User: The target is an (S)-ureidoglycine aminohydrolase cupin domain-containing protein from Alphaproteobacteria.

Target sequence: MYKVTDADLDQAPDLEFPFHPGSRFRAVNTGIDEPAAQINFEDFVKGQAITWTMPHDEVQYVVSGCAQITYHLPPLMQESATVVAGPGCVYLLPQGARIVWTVLSDEPFRHLCICWPNPAYPIPLAASVDGKKKQDQGTTL

Starting minibinder: DDDAEERARFYRRYEEYVEFQAARKYLLQLVRDARRDPDKPITDRQVKAIRALHKKYGDESDSLRELFEELFRRLRRQ

Computed backbone of the complex, before any changes:
């Protein structure tokens, strides 16, 4: 059994979100990899709003921070809605939805992401899991 | 920068593809539901969605034509 917490994001490098120059986000893979889904922790920092058209279904559970989420849901993509999400919120981002995250908090907007079908994004394995896998293989590097 | 513009064009085509697949999935599900339960009416919100998707894709996609034709036949009976 692998245990990963959102604190593994603290050790992840800052990345730039696709097509958003100057944006900052972090992501780690939990090592809970099933053929059906990918499970990651992720956070966004206050700054440029991030727009993404969902290539898959995704559930996000908010761990910390706060964001305004503007969304356009299929099939009526001209209609939009806005919610504010904070810790303890869960929501579904269905395939084809256009989502805009605007981080409102000074602390990162941090969430658990469950994506399906598994998109196989090359998200680095959380350091806490990677070290354990190396020890179980009997290799010390 | 040629690389930045090329990535932007790829992203726009990718967005269009994903939106089209979501529309197809929705229409397929409506057709399947209507076939499974013929007496259940298509709701007003579903009608709004069908018409909006037809406005966007009705003349541009052969792959959706049969789905729209079946749904419109259903609506006329309703």
């Amino acid at each position: 059994m692998y245990k990963v917490t959102d604190a593994d994001l603290d050790q992840a490098p800052d990345l730039e979100f696709p097509f958003h120059p100057g944006s900052r986000f972090r992501a780690v893979n939990t090592g809970i990899d099933e053929p059906a889904a990918q499970i990651n922790f992720e956070d966004f920092v206050k700054g440029q709003a991030i727009t993404w058209t969902m290539p898959h279904d995704e559930v996000q559970y908010v761990v910390s921070g706060c964001a305004q989420i503007t969304y356009h849901l299929p099939p009526l993509m001209q209609e939009s809605a806005t919610v504010v999400a904070g810790p303890g919120c869960v929501y579904l981002l269905p395939q084809g939805a256009r989502i805009v995250w605007t981080v409102l908090s000074d602390e990162p907007f941090r969430h658990l992401c469950i994506c399906w079908p598994n998109p196989a994004y090359p998200i680095p394995l959380a350091a806490s899991v990677d070290g354990k896998k190396k020890q179980d293989q009997g290799t010390t590097l | 920068d040629d690389d930045a513009e090329e990535r932007a064009r790829f992203y726009r085509r990718y967005e269009e593809y994903v939106e089209f697949q979501a529309a197809r999935k929705y229409l397929l599900q409506l057709v399947r539901d209507a076939r499974r339960d013929p007496d259940k009416p298509i709701t007003d919100r579903q009608v709004k969605a069908i018409r909006a998707l037809h406005k966007k894709y009705g003349d541009e996609s052969d792959s959706l034509r049969e789905l729209f034709e079946e749904l419109f036949r259903r609506l006329r009976r309703q």

Expert: All structures and binding effects here are computed predictions, not experimental measurements.

User: What does E19A/K25M do in the first round?

Expert: In the binder's first helix, Glu19 grazes the target's Met77 and Arg98, and Lys25 grazes its Asp57 and Gln95. The variant scores below the start and has no reliable placement. Losing charges that complement Arg98 and Asp57 may be the cost.

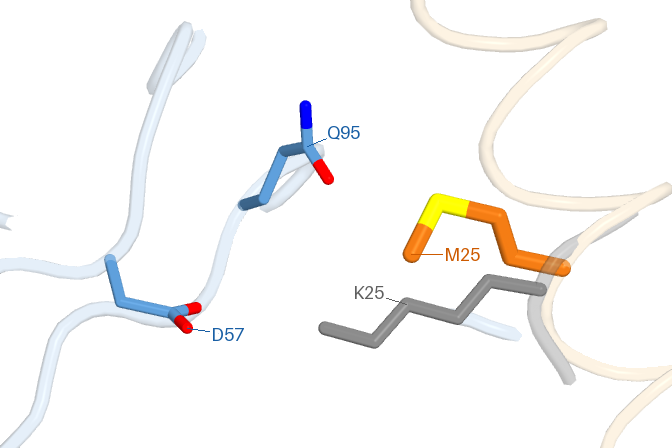
K25M overlaid on the earlier pose near Asp57 and Gln95, with the old side chain gray, the new orange and target residues blue. Only one of the repeated predictions is pictured each time, with dashes for its possible hydrogen bonds; the description keeps to bonds found in a majority of the models.

User: And Y14F/E15Q/E19R?

Expert: The binder's Tyr14 rests on target Pro55, while Glu15 hydrogen-bonds to target Thr53 and pairs with Arg98, which Glu19 also brushes. This scores below the start, with its docking uncertain. Trading acids for an amide and a positive charge near Arg98 could be unfavorable.

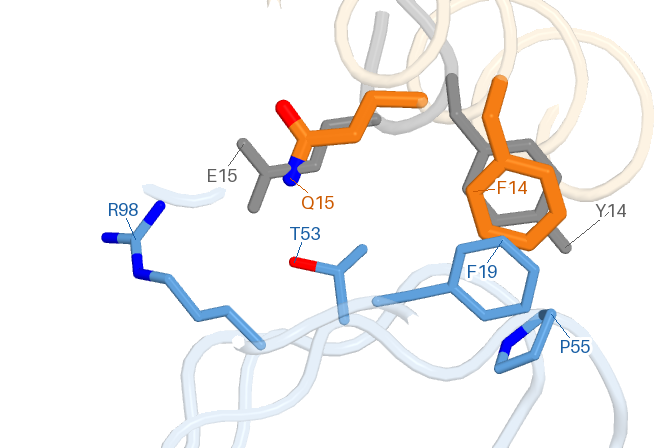
Y14F/E15Q with target Phe19, Thr53, Pro55 and Arg98.

User: What about Y14M alone?

Expert: Methionine replaces the ring lying against target Pro55, and the design scores below the start. No dependable pose emerges. Aromatic rings stack well on proline, which a flexible chain may imitate poorly.

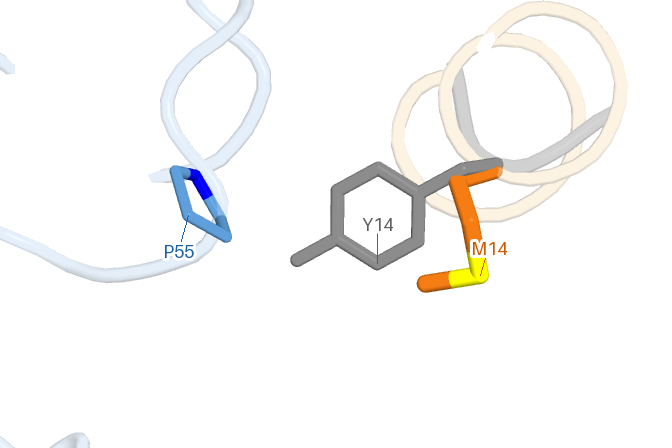
Y14M overlaid on the earlier pose beside target Pro55.

User: How does R7L/E15Q/A22S fare?

Expert: Binder Arg7 has no lasting partner, Glu15 engages target Thr53 and Arg98, and Ala22 touches target Pro74. The trio scores below the start and finds no settled position. Gln15 cannot form the salt bridge, but no single swap can be blamed.

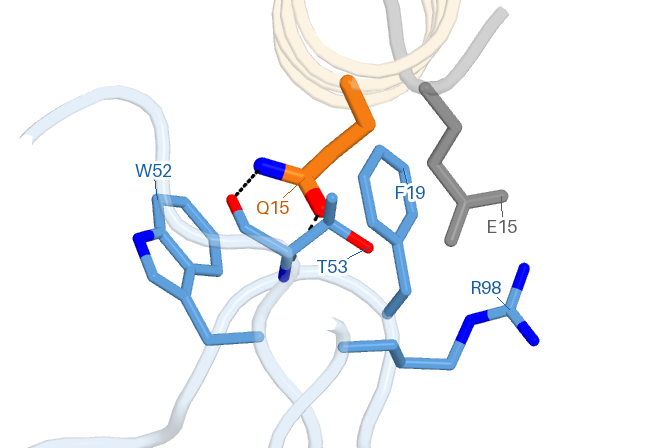
E15Q with target Phe19, Trp52, Thr53 and Arg98.

User: And Y14Q?

Expert: Here a polar amide replaces the tyrosine on target Pro55. It scores below the start, again without a trustworthy pose. As with methionine, the missing ring is a plausible cause.

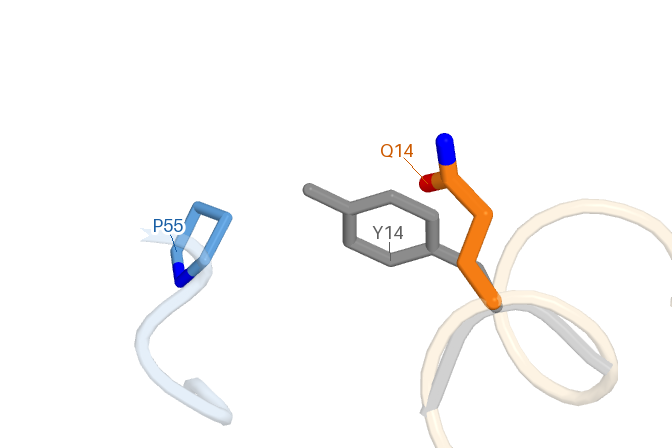
Y14Q overlaid on the earlier pose beside target Pro55.

User: What happens with Y11E/E15D/Y26W?

Expert: Binder Tyr11 touches target Phe19 and hydrogen-bonds to the backbone of Thr53, Glu15 engages Thr53 and Arg98, and Tyr26 lies on target Pro75. The combination scores far above the start and becomes the best design so far.

Glu11 keeps only the Phe19 contact, Asp15 only the Thr53 hydrogen bond, and Trp26 covers Pro75. Binder Tyr14 now reaches target Trp52. Smaller residues may let the helix settle differently, or the broader tryptophan may suit the proline; the credit cannot be divided.

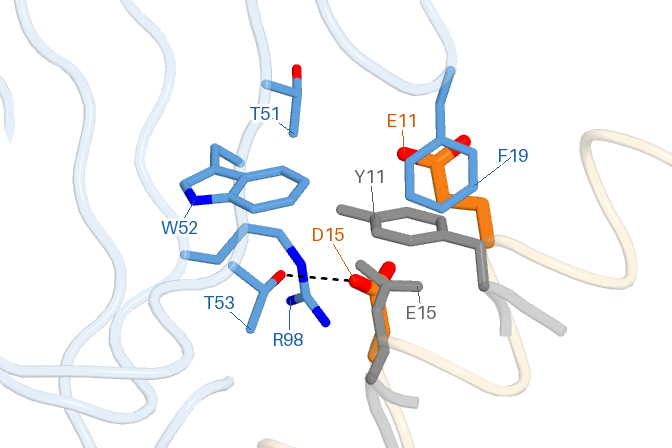
Y11E/E15D with target Phe19, Trp52, Thr53 and Arg98.

User: From there, what does R7M/V18Q do?

Expert: Binder Arg7 now lies against target Phe19 and Pro21, and Val18 against Thr53 and Pro55. This pair scores above the best design so far and is carried forward. Both positions keep their contacts, and Gln18 adds hydrogen bonding to target Gln95, including a backbone link. That bonding could help, as could methionine's fit to a nonpolar patch.

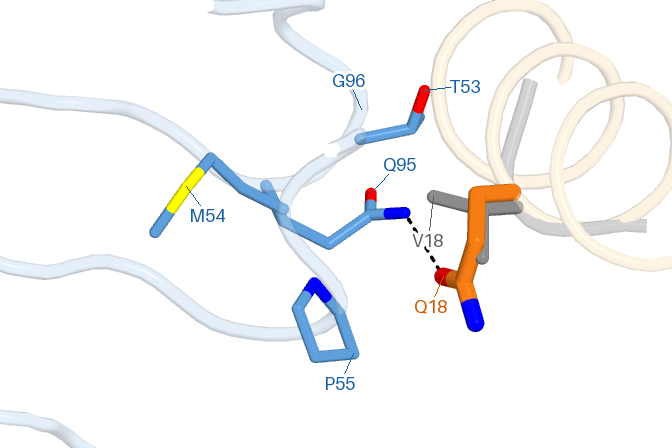
V18Q with target Thr53, Pro55 and Gln95.

User: And M7L/E11I/L53M?

Expert: Binder Met7 and Glu11 share target Phe19, with Met7 also on Pro21, while Leu53 in the second helix meets Pro75. The result scores far below the best design so far and lacks a credible pose. Branched side chains may fit poorly around Phe19, though the culprit is unclear.

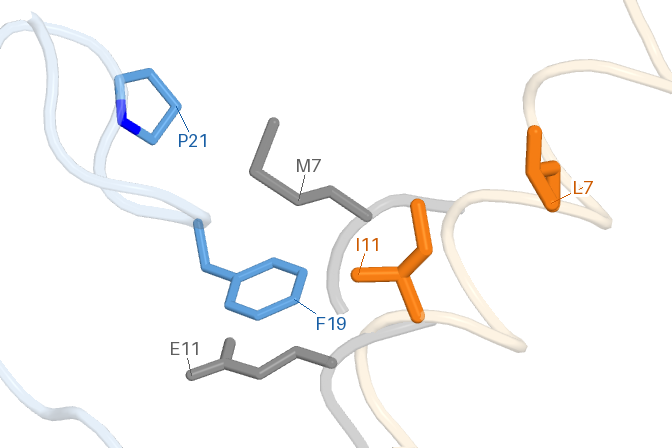
M7L/E11I overlaid on the earlier pose near target Phe19 and Pro21.

User: How about E19R/A22I?

Expert: Binder Glu19 now touches target Met77 and pairs with Arg98, and Ala22 sits against Pro74 and Gln95. These swaps score far below the best design so far, leaving the placement unresolved. Arginine might repel Arg98, and isoleucine might crowd a tight spot.

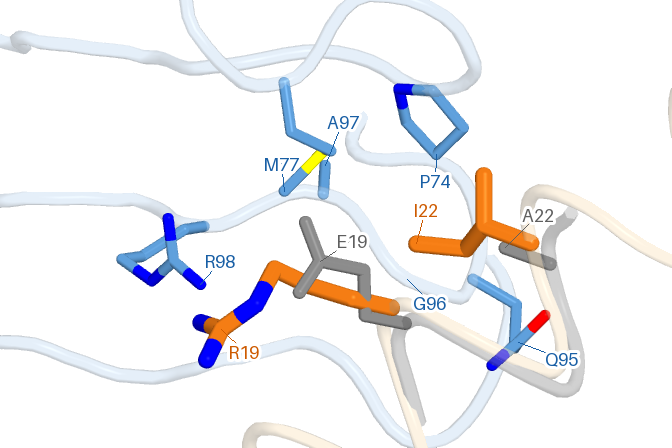
E19R/A22I overlaid on the earlier pose near target Pro74, Met77, Gln95 and Arg98.

User: What does R45K/I50V do?

Expert: In the binder's second helix, Arg45 leans on target Leu76 and forms a salt bridge with Glu79; Ile50 has no regular partner. The variant scores far below the best design so far. Neither new residue holds a target contact, and binder Met7 loses Pro21. Lysine may lack the reach Glu79 requires.

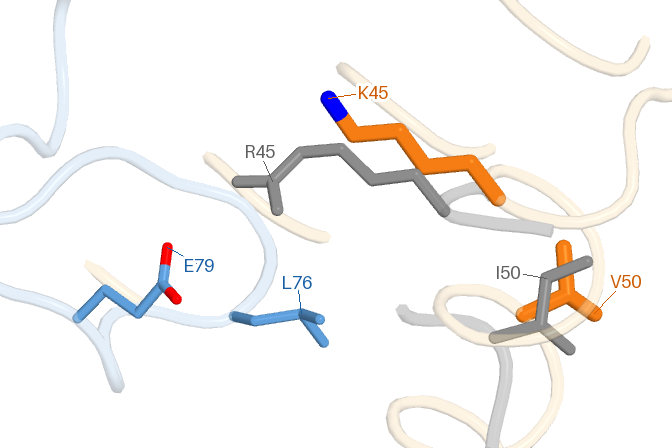
R45K/I50V with target Leu76 and Glu79.

User: And R45K by itself?

Expert: This changes only the arginine touching target Leu76 and Glu79. It too scores far below the best design so far, with no firm pose. Positive charge alone seems insufficient, perhaps because arginine's longer, forked tip grips a carboxylate better.

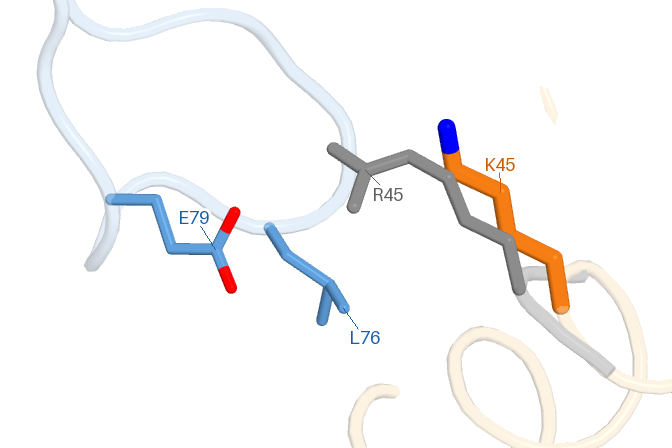
R45K with target Leu76 and Glu79.

User: What about Q18L?

Expert: Binder Gln18 nestles against target Thr53 and Pro55 and hydrogen-bonds to Gln95. Leucine scores far below the best design so far, and its docking is unreliable. Its side chain cannot hydrogen-bond, which suggests the amide matters here.

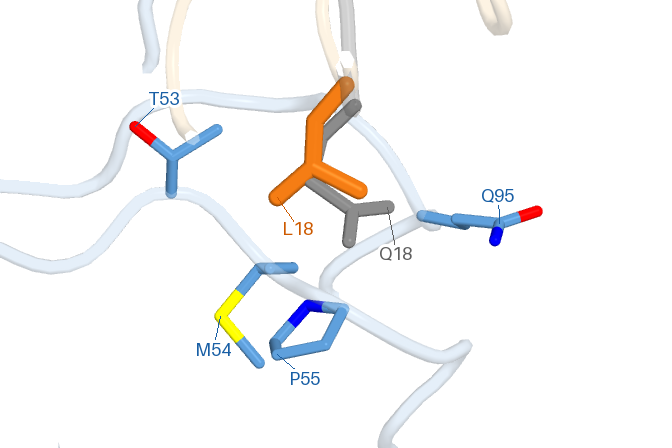
Q18L with target Thr53, Pro55 and Gln95.

User: And E19R/R45K/A49S?

Expert: Binder Glu19 and Arg45 pair with target Arg98 and Glu79 respectively, and Ala49 touches Pro75 and Leu76. Together the swaps score far below the best design so far, with no convincing placement. R45K alone already costs heavily, so this says little about the others.

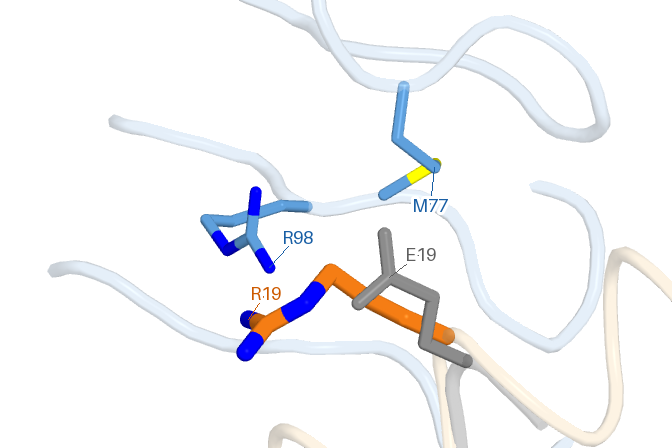
E19R overlaid on the earlier pose near target Met77 and Arg98.

User: How does D15Y fare?

Expert: Binder Asp15 hydrogen-bonds to target Thr53. With tyrosine there, the design scores far below the best design so far and has no clear pose. The ring is probably too bulky to preserve that close polar contact.

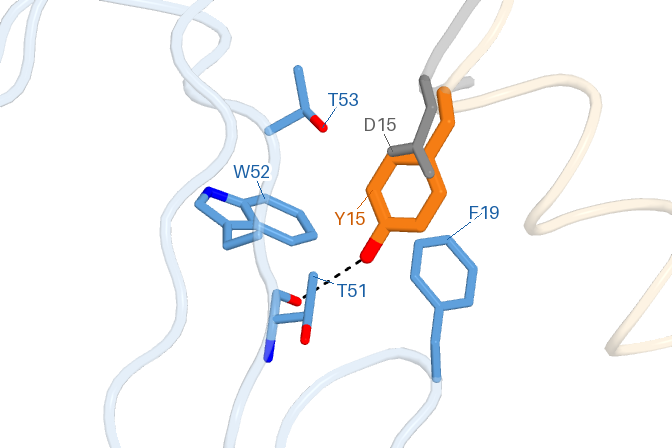
D15Y with target Phe19, Trp52 and Thr53.

User: What does A22G do?

Expert: The methyl group of binder Ala22 sits against target Pro74 and Gln95. Removing it scores far above the best design so far, and the swap is kept.

Gly22 only skims Pro74, Gln95 and Gly96. Elsewhere on the binder, Tyr14 gains contact with target Pro55, Gln21 meets Gln95, and Lys25 forms a salt bridge with Asp57, although Gln18 loses its backbone hydrogen bond to Gln95. Glycine usually destabilizes helices, but here it may let the helix sit closer. That would fit the setbacks in rounds containing serine or isoleucine at this position.

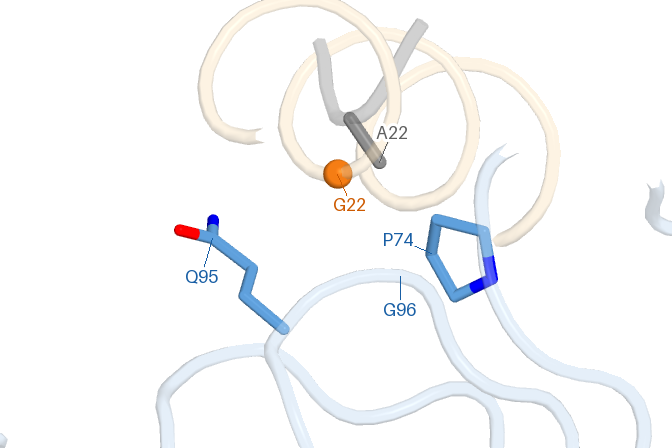
A22G with target Pro74, Gln95 and Gly96.

User: And Y14K?

Expert: Binder Tyr14 now contacts target Phe19, Trp52, Thr53 and Pro55, hydrogen-bonding to Trp52 and the Thr53 backbone. Lysine scores far below the best design so far. It retains only Phe19, which binder Met7, Phe10 and Glu11 all lose. Tyrosine's ring and hydroxyl appear to anchor this end of the helix.

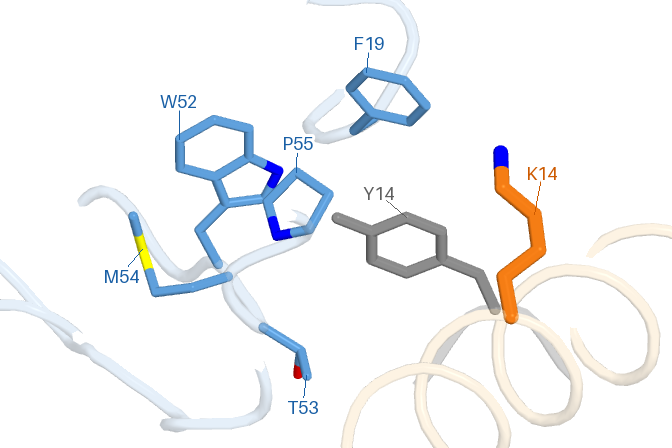
Y14K with target Phe19, Trp52, Thr53 and Pro55.

User: What about E19F/A23F?

Expert: Binder Glu19 at this stage rests only on target Met77, and Ala23 brushes Pro74. The pair scores far below the best design so far. Phe19 of the binder spreads over Pro74, Pro75 and Met77, and Phe23 still just brushes Pro74, but Met7 loses the target's Phe19. The added bulk may shift the helix.

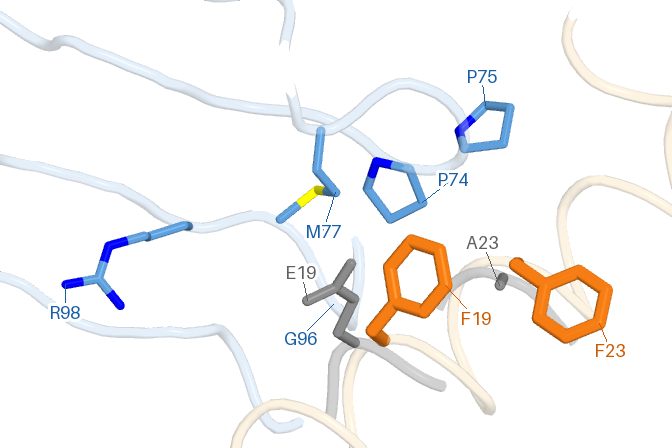
E19F/A23F with target Pro74, Pro75 and Met77.

User: And E16A/E19I/A49I?

Expert: Binder Glu16 has no stable contact, Glu19 touches target Met77, and Ala49 meets Pro75 and Leu76. This round scores below the best design so far. The new residues keep the same partners, but binder Arg45 and Lys48 lose their salt bridges to Glu79, and Lys48 leaves Leu76. Ile49 may push the second helix outward, though it is not tested alone.

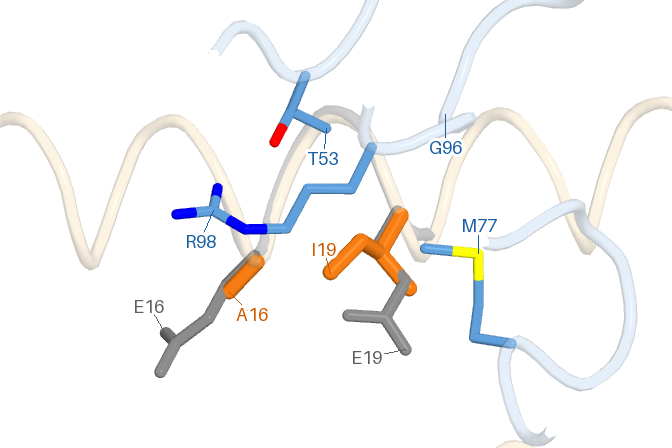
E16A/E19I with target Thr53, Met77 and Arg98.

User: What does E19D do?

Expert: It shortens the glutamate lying against target Met77 while keeping the charge. The design scores far below the best design so far. Asp19 merely grazes Thr53, Met77 and Gly96, and binder Tyr14 loses its packing against Trp52. Glutamate's length, or its greater helix preference, probably matters.

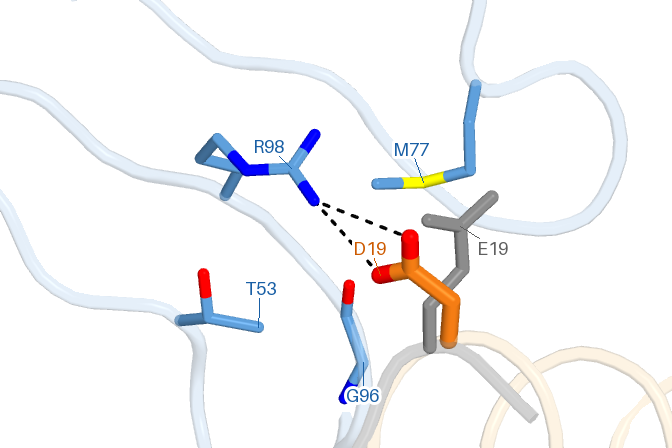
E19D with target Thr53, Met77 and Arg98.

User: Which design comes out on top, and what does this target want?

Expert: The best overall carries R7M/Y11E/E15D/V18Q/A22G/Y26W. It scores far above the start, with a confidently predicted interface.

Final sequence: DDDAEEMARFERRYDEYQEFQGARKWLLQLVRDARRDPDKPITDRQVKAIRALHKKYGDESDSLRELFEELFRRLRRQ

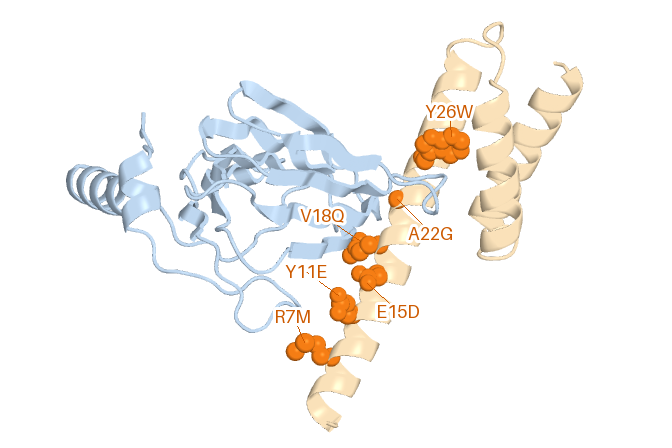
The whole final complex, with the target pale blue, the binder pale orange and side chains that differ from the start as orange spheres.

On the binder's first helix, the predictions favor Tyr14 as an anchor among target Phe19, Trp52, Thr53 and Pro55, with Met7, Phe10 and Glu11 around Phe19. They favor compact Asp15 bonding to Thr53, the Gln18 amide bonding to Gln95, and full-length Glu19 against Met77. Gly22 leaves room near Pro74, Lys25 pairs with Asp57, and Trp26 covers Pro75. Met7, Glu11 and Trp26 arrive only alongside other swaps, so their individual value is uncertain.

On the second helix, the predictions favor Arg45 and Lys48 facing target Glu79, with small Ala49 and nonpolar Leu53 against the Pro75–Leu76 loop.

They disfavor replacing Tyr14, adding bulk at binder positions 15 or 22, putting leucine at 18, and even the conservative-looking R45K and E19D. Extra hydrophobic surface is no dependable gain here: the predictions favor a close fit, with polar side chains of the length needed to reach their partners.